# Recognition of ribose-5-phosphate isomerase B by a helical minibinder

The target, ribose-5-phosphate isomerase B: MIALGADHGGYALKEAIKHYLDAEKTAYKDFGTFDENSVDYAPIAAQVAHFVADGGAELGILCCGTGIGMSMAANKVKGIRAAVCANAYCAEITRHHNNANILCLGGRVISEEQAVEFAKLFLNAPFDGGRHQRRVDEITKIEQGEL

The starting binder, 94 residues long: SKQDLKRAKELAEQMLKVLSLIEEFEASEDGKEIAKETKKNIRKFNRMLDNALSKVKDPKMVKLYKAIAQYLWDAFAKFVVKDRKRQKRRRARQ

Predicted starting complex, target first:
């Protein structure tokens, strides 16, 4: 189960990813936006981030103009590791190495075809654990004010 | 198919279990343990839904599965907001 969100700048990417998920028969919840009218990205990022952090979805995907605003907002939520990815390598490796649970994409940065490719890589890549878990735990310590 | 209908019934039953937990949470003063149980059961629902969607043959059943899921996810999203507000109050009292 996947949580999705976008502002108007990422709307086309989110809709392309939905078509991919429908073809794969992957369950998802779309938190909006639902058209190309201008909306604030941070409330959408918060809804998706809270839902992922509290177990409503395993992973999330957030799209805006660059992906950066979505990532900044989502990363304020405890338990979230949101990664902005502008290439296939990062979209996959952030799962393996960072245990990222939200992928952030930019509608002015990548194409709809790339968004589907990066979503596929992100959603199908496992976390490697091992030494990477220790490094992810350090991120958690910062979040808790212990580092 | 008869299996598609059976899975729809199982999804509806699990949805009702989660909704009952949310109602119990809302009726409680704190509900920390109820909230944990609610989160456990939404994960179970999502696994059941993934299984049902992977096996579905009738497009009308896909629509039904999605409608059940959408109703539950809307309710759970509201529950999450309420539970986070209670978490904030708990920390403020410590």
């Amino acid at each position: 189960m996947i949580a999705l969100g976008a502002d108007h700048g990422g709307y086309a990417l989110k809709e392309a990813i939905k078509h991919y998920l429908d073809a794969e028969k992957t369950a998802y919840k779309d938190f909006g936006t639902f058209d190309e009218n201008s909306v604030d990205y941070a409330p959408i990022a918060a809804q998706v981030a809270h839902f992922v952090a509290d177990g409503g979805a395993e992973l999330g995907i957030l799209c805006c103009g660059t992906g950066i605003g979505m990532s900044m907002a989502a990363n304020k939520v405890k338990g979230i590791r949101a990664a902005v990815c502008a290439n296939a390598y990062c979209a996959e490796i952030t799962r393996h190495h960072n245990n990222a649970n939200i992928l952030c994409l930019g509608g002015r940065v990548i194409s709809e075809e790339q968004a589907v490719e990066f979503a596929k890589l992100f959603l199908n890549a496992p976390f490697d654990g091992g030494r990477h878990q220790r490094r992810v735990d350090e991120i958690t310590k910062i979040e808790q004010g212990e580092l | 198919s008869k299996q598609d209908l059976k899975r729809a019934k199982e999804l509806a039953e699990q949805m009702l279990k989660v909704l009952s937990l949310i109602e119990e949470f809302e009726a409680s003063e704190d509900g920390k343990e109820i909230a944990k149980e609610t989160k456990k059961n939404i994960r179970k629902f999502n696994r059941m839904l993934d299984n049902a969607l992977s096996k579905v043959k009738d497009p009308k059943m896909v629509k039904l599965y999605k409608a059940i899921a959408q109703y539950l996810w809307d309710a759970f999203a509201k529950f999450v907001v309420k539970d986070r507000k209670r978490q904030k109050r708990r920390r403020a009292r410590q």

## The site

The site is made of loops, a strand and neighboring helices. Target M1, A27 and F51 offer nonpolar surface beside an exposed stretch of backbone at target G55 and G56. Around them lie the target's charged D22, K25, K29 and D54.

The binder meets this surface with helices 2 and 3. From helix 2, N46 hydrogen-bonds to the backbone of target G56, while L49 and L53 rest on target A27. From helix 3, W73 and F76 lie against target F51, and K66 and D74 form salt bridges with target D22 and K29, respectively.

All structures and effects described here are model predictions, untested by experiment. Each trial modifies the baseline, meaning the best design so far, and is compared with it. Substitutions are always in the binder.

## K66→Y + F76→M

K66→Y + F76→M makes predicted binding much weaker. Tyrosine cannot keep the salt bridge to target D22, and methionine replaces the ring lying on target F51, D54 and G56 with a flexible chain. The variant has no reliable placement on the target, and either loss could be responsible. The starting design remains the baseline.

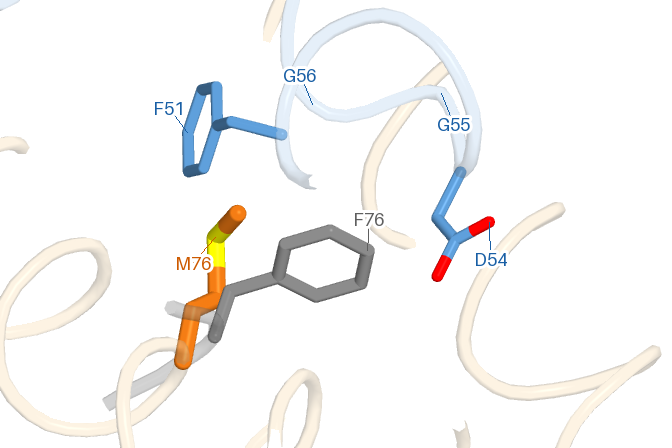
F76→M overlaid on the earlier pose near target F51, D54, G55 and G56, with the old side chain gray, the new one orange and target residues blue. Each close-up shows one of several predicted models, with close polar atoms joined by dashes; the text goes by what most predictions agree on, which may be fewer bonds.

## S28→A

With S28→A, the binder is expected to bind more strongly. Neither residue at this loop position makes steady contact with the target, so the contacts do not explain the gain. A28 enters the baseline.

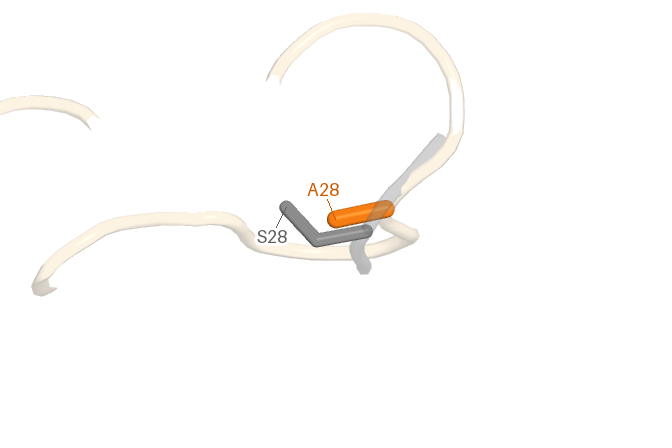
S28→A, with no target residue near enough to be drawn.

## L53→Q

Variant L53→Q shows a loss in computed affinity. On helix 2, leucine packs against target A27, whereas glutamine only grazes target K25 and A27. Binder L49 also loses target A27, and binder W73 loses target Y28. A polar amide seems a poor cover for this small nonpolar patch, and leucine stays.

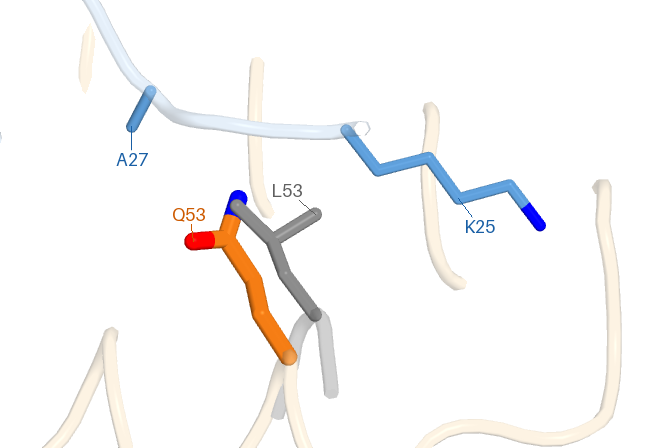
L53→Q beside target K25 and A27.

## M15→Q + R84→Y

The change M15→Q + R84→Y leaves the binder's predicted hold far looser. M15, on helix 1, has no steady target contact, while R84, on helix 3, rests on target H50 and pairs with target D54. No dependable pose emerges. Losing that salt bridge may matter, as may disturbing the binder's own packing. Neither substitution is kept.

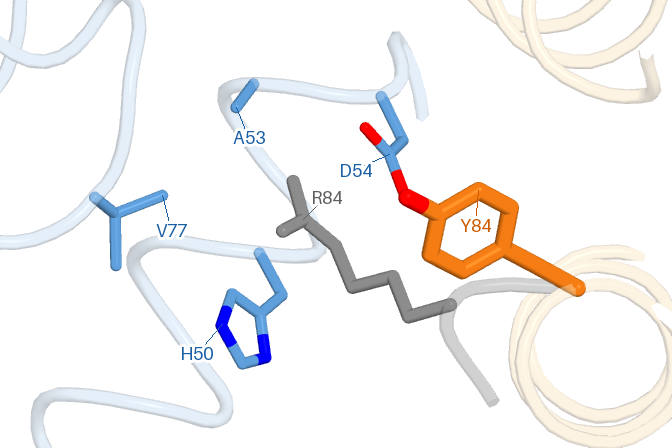
R84→Y overlaid on the earlier pose near target H50, A53, D54 and V77.

## F76→L

Due to F76→L, the modelled interaction is severely undermined. Leucine is still hydrophobic, yet the binder no longer settles convincingly on the site. The surface formed by target F51, D54 and G56 appears to need the breadth of a flat ring. F76 is retained.

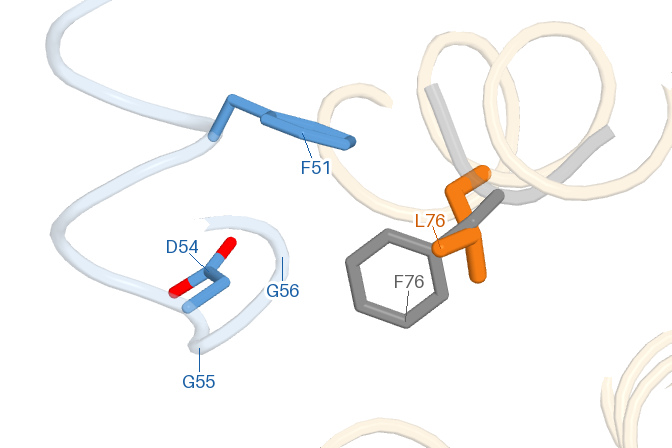
F76→L beside target F51, D54, G55 and G56.

## N41→Q + W73→F

N41→Q + W73→F makes predicted binding stronger. Position 41, on helix 2, has no steady target contact before or after. The smaller ring at 73 keeps target M1, K29 and F51 but gives up target A27 and Y28.

Meanwhile, binder I42 gains packing on target G55, binder N46 gains a hydrogen bond to that glycine's backbone, and binder A77 reaches target F31. The smaller ring may let the helices seat better, although the two substitutions cannot be credited separately. Both enter the baseline.

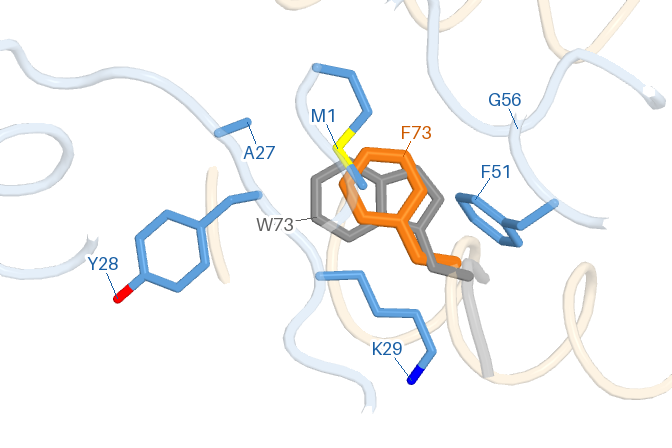
W73→F among target M1, A27, Y28, K29, F51 and G56.

## F73→L + D74→N

Edited by F73→L + D74→N, the binder is expected to bind less strongly. Leucine keeps target M1 and F51 but trades target K29 for G56, and asparagine turns the salt bridge with target K29 into a hydrogen bond. Binder L53 gains target K25, but N46 loses its packing on target M1, L49 leaves target A27, and R84 loses its salt bridge to target D54. This wider disturbance may explain the result, and the pair is dropped.

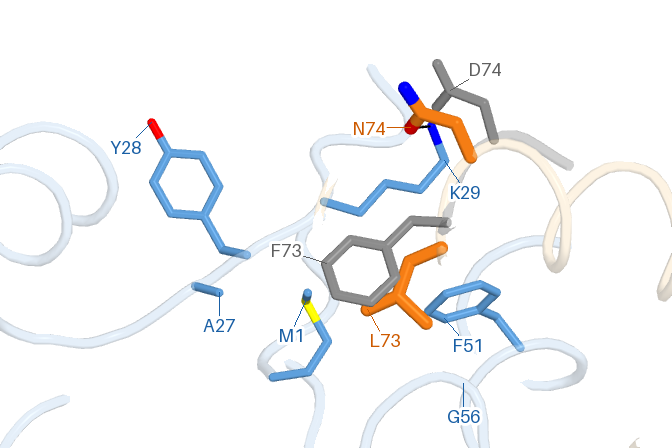
F73→L + D74→N near target M1, K29, F51 and G56.

## K39→R + F76→R

Variant K39→R + F76→R shows a large loss in computed affinity, with no trustworthy pose. Position 39, on helix 2 beside target D54, keeps its positive charge. Replacing the ring against target F51 with a charged group is the more drastic change and the likelier cause. The baseline stands.

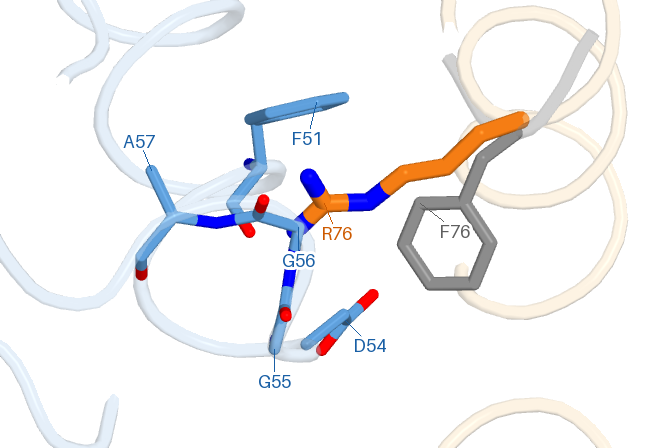
F76→R overlaid on the earlier pose near target F51, D54, G55, G56 and A57.

## N46→L + F73→W

The change N46→L + F73→W leaves the predicted hold much looser, and the binder's placement becomes uncertain. Leucine cannot reproduce asparagine's hydrogen bonds to the backbone of target G55 and G56. Since earlier baselines accommodate W73, suspicion falls mainly on L46. Both substitutions are discarded.

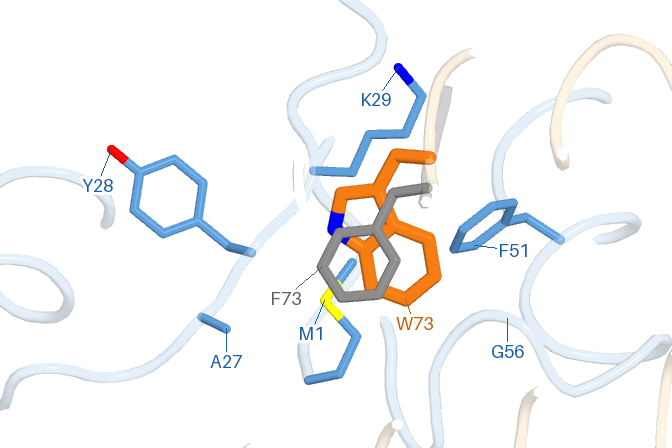
F73→W overlaid on the earlier pose near target M1, A27, Y28, K29, F51 and G56.

## K39→E + L53→F

Due to K39→E + L53→F, the modelled interaction is greatly weakened, and no clear binding mode remains. Glutamate may repel target D54, and phenylalanine may be too bulky where leucine meets target A27. The trial does not distinguish these possibilities, and neither substitution is kept.

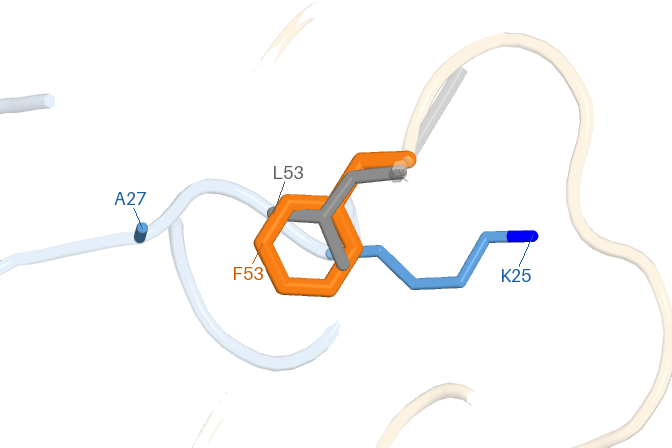
L53→F overlaid on the earlier pose near target K25 and A27.

## D83→N

D83→N makes predicted binding essentially no different. The neutral amide on helix 3 removes a negative charge near target D54 but forms no steady contact, and binder R84 loses a hydrogen bond to target H50. The repulsion may be minor, or the effects may cancel. D83 stays.

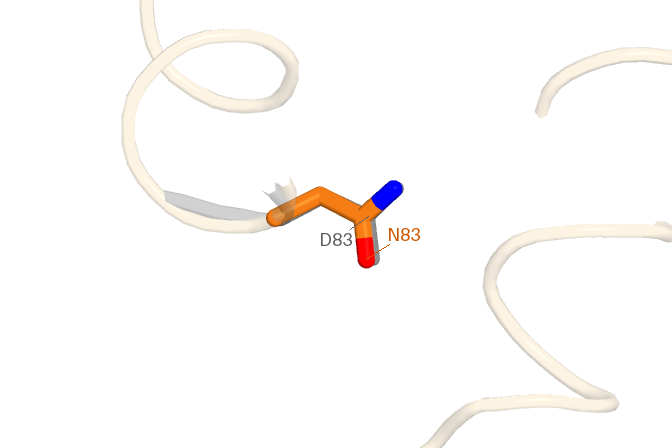
D83→N, with no target residue close enough to appear.

## I42→M + A69→G

With I42→M + A69→G, the binder is expected to bind more strongly. On helix 2, isoleucine lies against target G55, whereas methionine lies against target G56. Position 69, on helix 3, has no steady target contact in either form.

Binder F73 now reaches target A27 and Y28, and binder F76 adds target G55. A flexible methionine and the removal of a methyl group may together let the rings settle closer. Both substitutions enter the baseline.

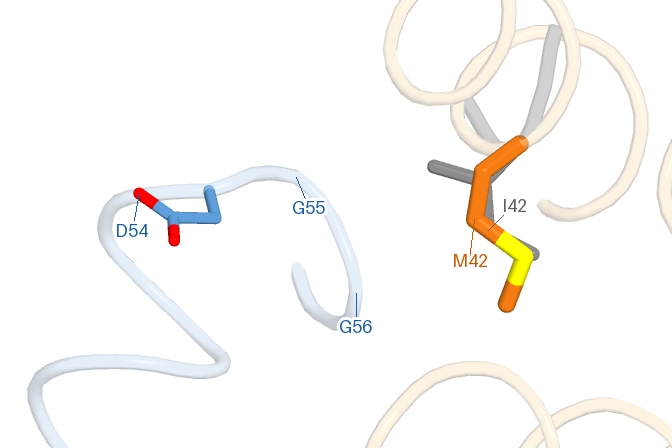
I42→M beside target D54, G55 and G56.

## D74→N

Variant D74→N shows no appreciable change in computed affinity. A hydrogen bond to target K29 replaces the salt bridge and apparently serves about as well. This points to F73→L as the cause of the loss when the two are paired, though the baseline has since changed. D74 is retained.

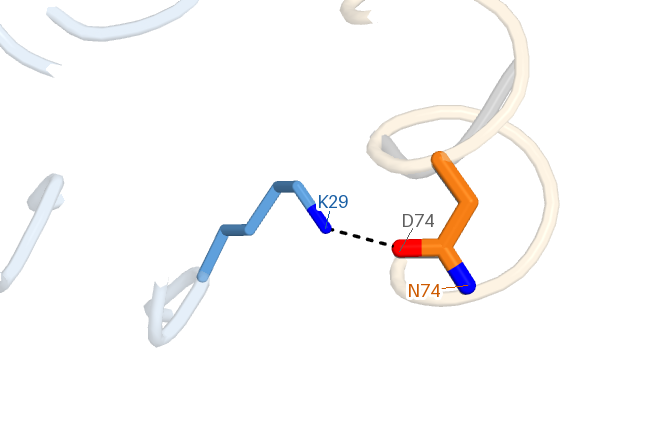
D74→N beside target K29.

## K57→R

The change K57→R leaves the predicted hold about as tight as before. Both positively charged side chains merely brush target K25 from a binder loop, so little seems to depend on the choice. K57 stays.

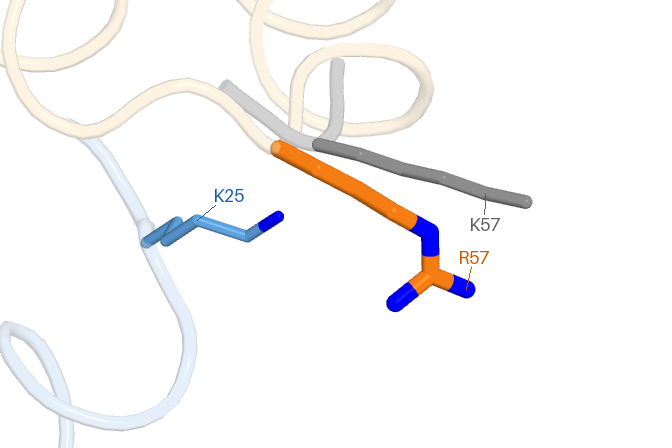
K57→R beside target K25.

## N46→L + V62→N

Due to N46→L + V62→N, the modelled interaction is badly undermined. Leucine packs against target M1 and G56, but the backbone hydrogen bonds are gone. On helix 3, N62 only skims target K25, where valine packs. Binder R43 and L49 lose target G55 and A27, respectively, and binder D50 loses its hydrogen bond to the backbone of target M1. Packing at 46 seems a poor replacement for hydrogen bonding, though N62 may share the blame. The pair is dropped.

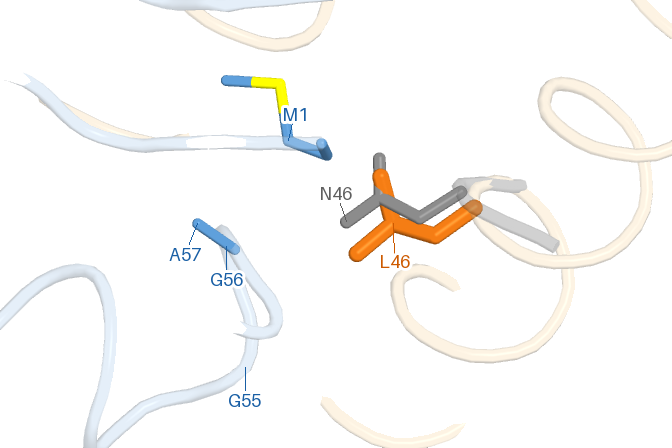
N46→L among target M1, G55, G56 and A57.

## F76→Y

F76→Y makes little difference to predicted binding. Tyrosine keeps the ring against target F51 and G56, exchanging packing on target D54 and G55 for a hydrogen bond to the backbone of target D54. Set against the leucine result, this suggests that the aromatic ring is what matters. The baseline keeps F76.

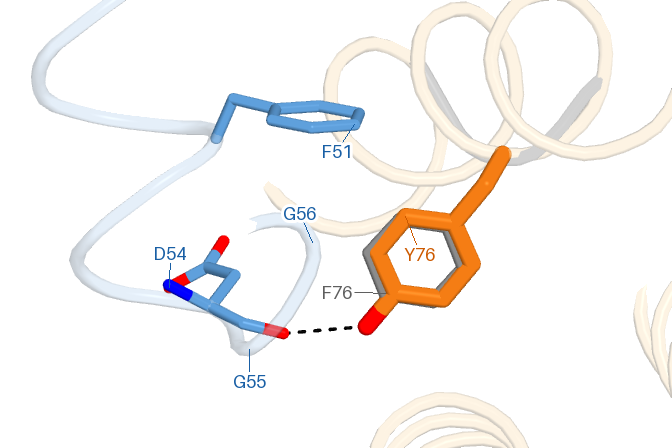
F76→Y beside target F51, D54, G55 and G56.

## N46→Q + R84→F

Edited by N46→Q + R84→F, the binder is expected to bind far less strongly. Glutamine touches target M1, G56 and A57 without making the backbone hydrogen bonds, perhaps because its amide extends too far. Phenylalanine keeps target H50 but cannot form the salt bridge to target D54.

Elsewhere, binder K39 gains a salt bridge to target D54, R43 bonds to the backbone of target A53, and the L53 backbone bonds to target K25. However, binder L49 and L53 leave target A27, and K66 parts from target D22. Neither substitution is kept.

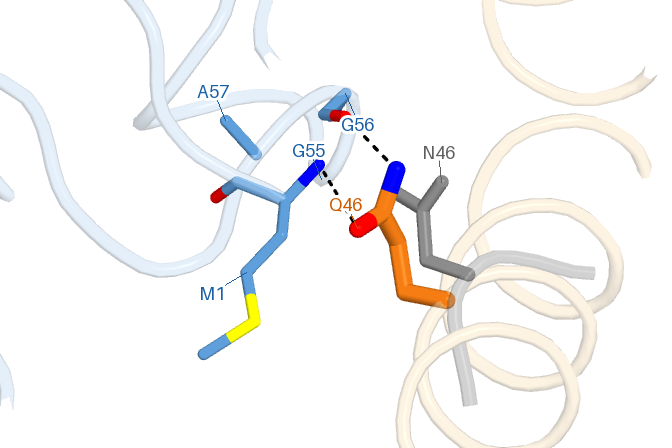
N46→Q among target M1, G55, G56 and A57.

## N46→Y + R84→L

Variant N46→Y + R84→L shows a large loss in computed affinity and cannot be placed with confidence. Tyrosine probably crowds the target backbone at G55 and G56, while leucine removes the charge that pairs with target D54. Their shares are unresolved, and the baseline stands.

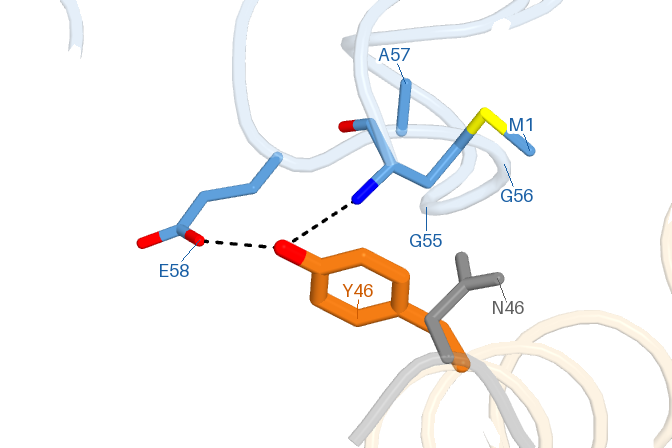
N46→Y overlaid on the earlier pose near target M1, G55, G56, A57 and E58.

## The resulting design

The best design carries S28→A + N41→Q + I42→M + A69→G + W73→F. It has a confidently modelled interface and is predicted to bind far better than the starting binder.

Its sequence: SKQDLKRAKELAEQMLKVLSLIEEFEAAEDGKEIAKETKKQMRKFNRMLDNALSKVKDPKMVKLYKAIGQYLFDAFAKFVVKDRKRQKRRRARQ

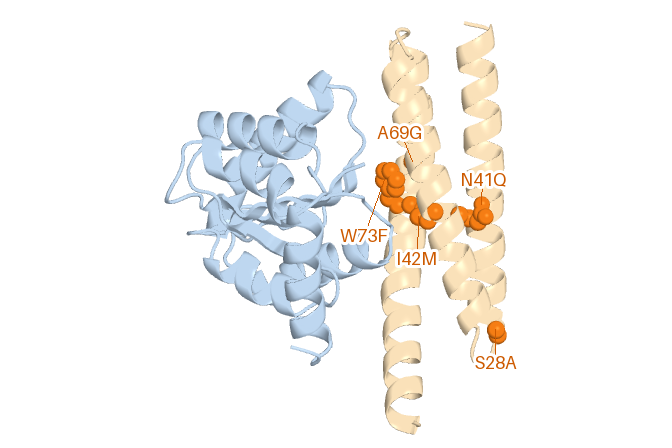
The whole final complex, with the target pale blue, the binder pale orange and side chains that differ from the start as orange spheres.

## What the target wants

The predictions favor an aromatic ring at binder position 76, either phenylalanine or tyrosine, against target F51 and G56. Leucine there is strongly disfavored, as are the pairs containing methionine or arginine. They also favor asparagine at 46, whose short amide bonds to the backbone of target G55 and G56. Every variant replacing it fares much worse, although each carries a second substitution.

Around these positions, the favored binder has phenylalanine at 73, methionine at 42 and leucine at 53 over target A27. The support for F73 and M42 is shared with their companions Q41 and G69, and A28 shows that a residue without steady target contact can help.

Beside target D54, the predictions favor keeping binder K39 and R84 positive, on the evidence of paired substitutions only. They tolerate asparagine at 74 or 83 and arginine at 57. The changes to avoid are removing the ring at 76, lengthening or removing the amide at 46, and putting a polar residue such as glutamine at 53, with leucine at 73 and phenylalanine at 53 also suspect.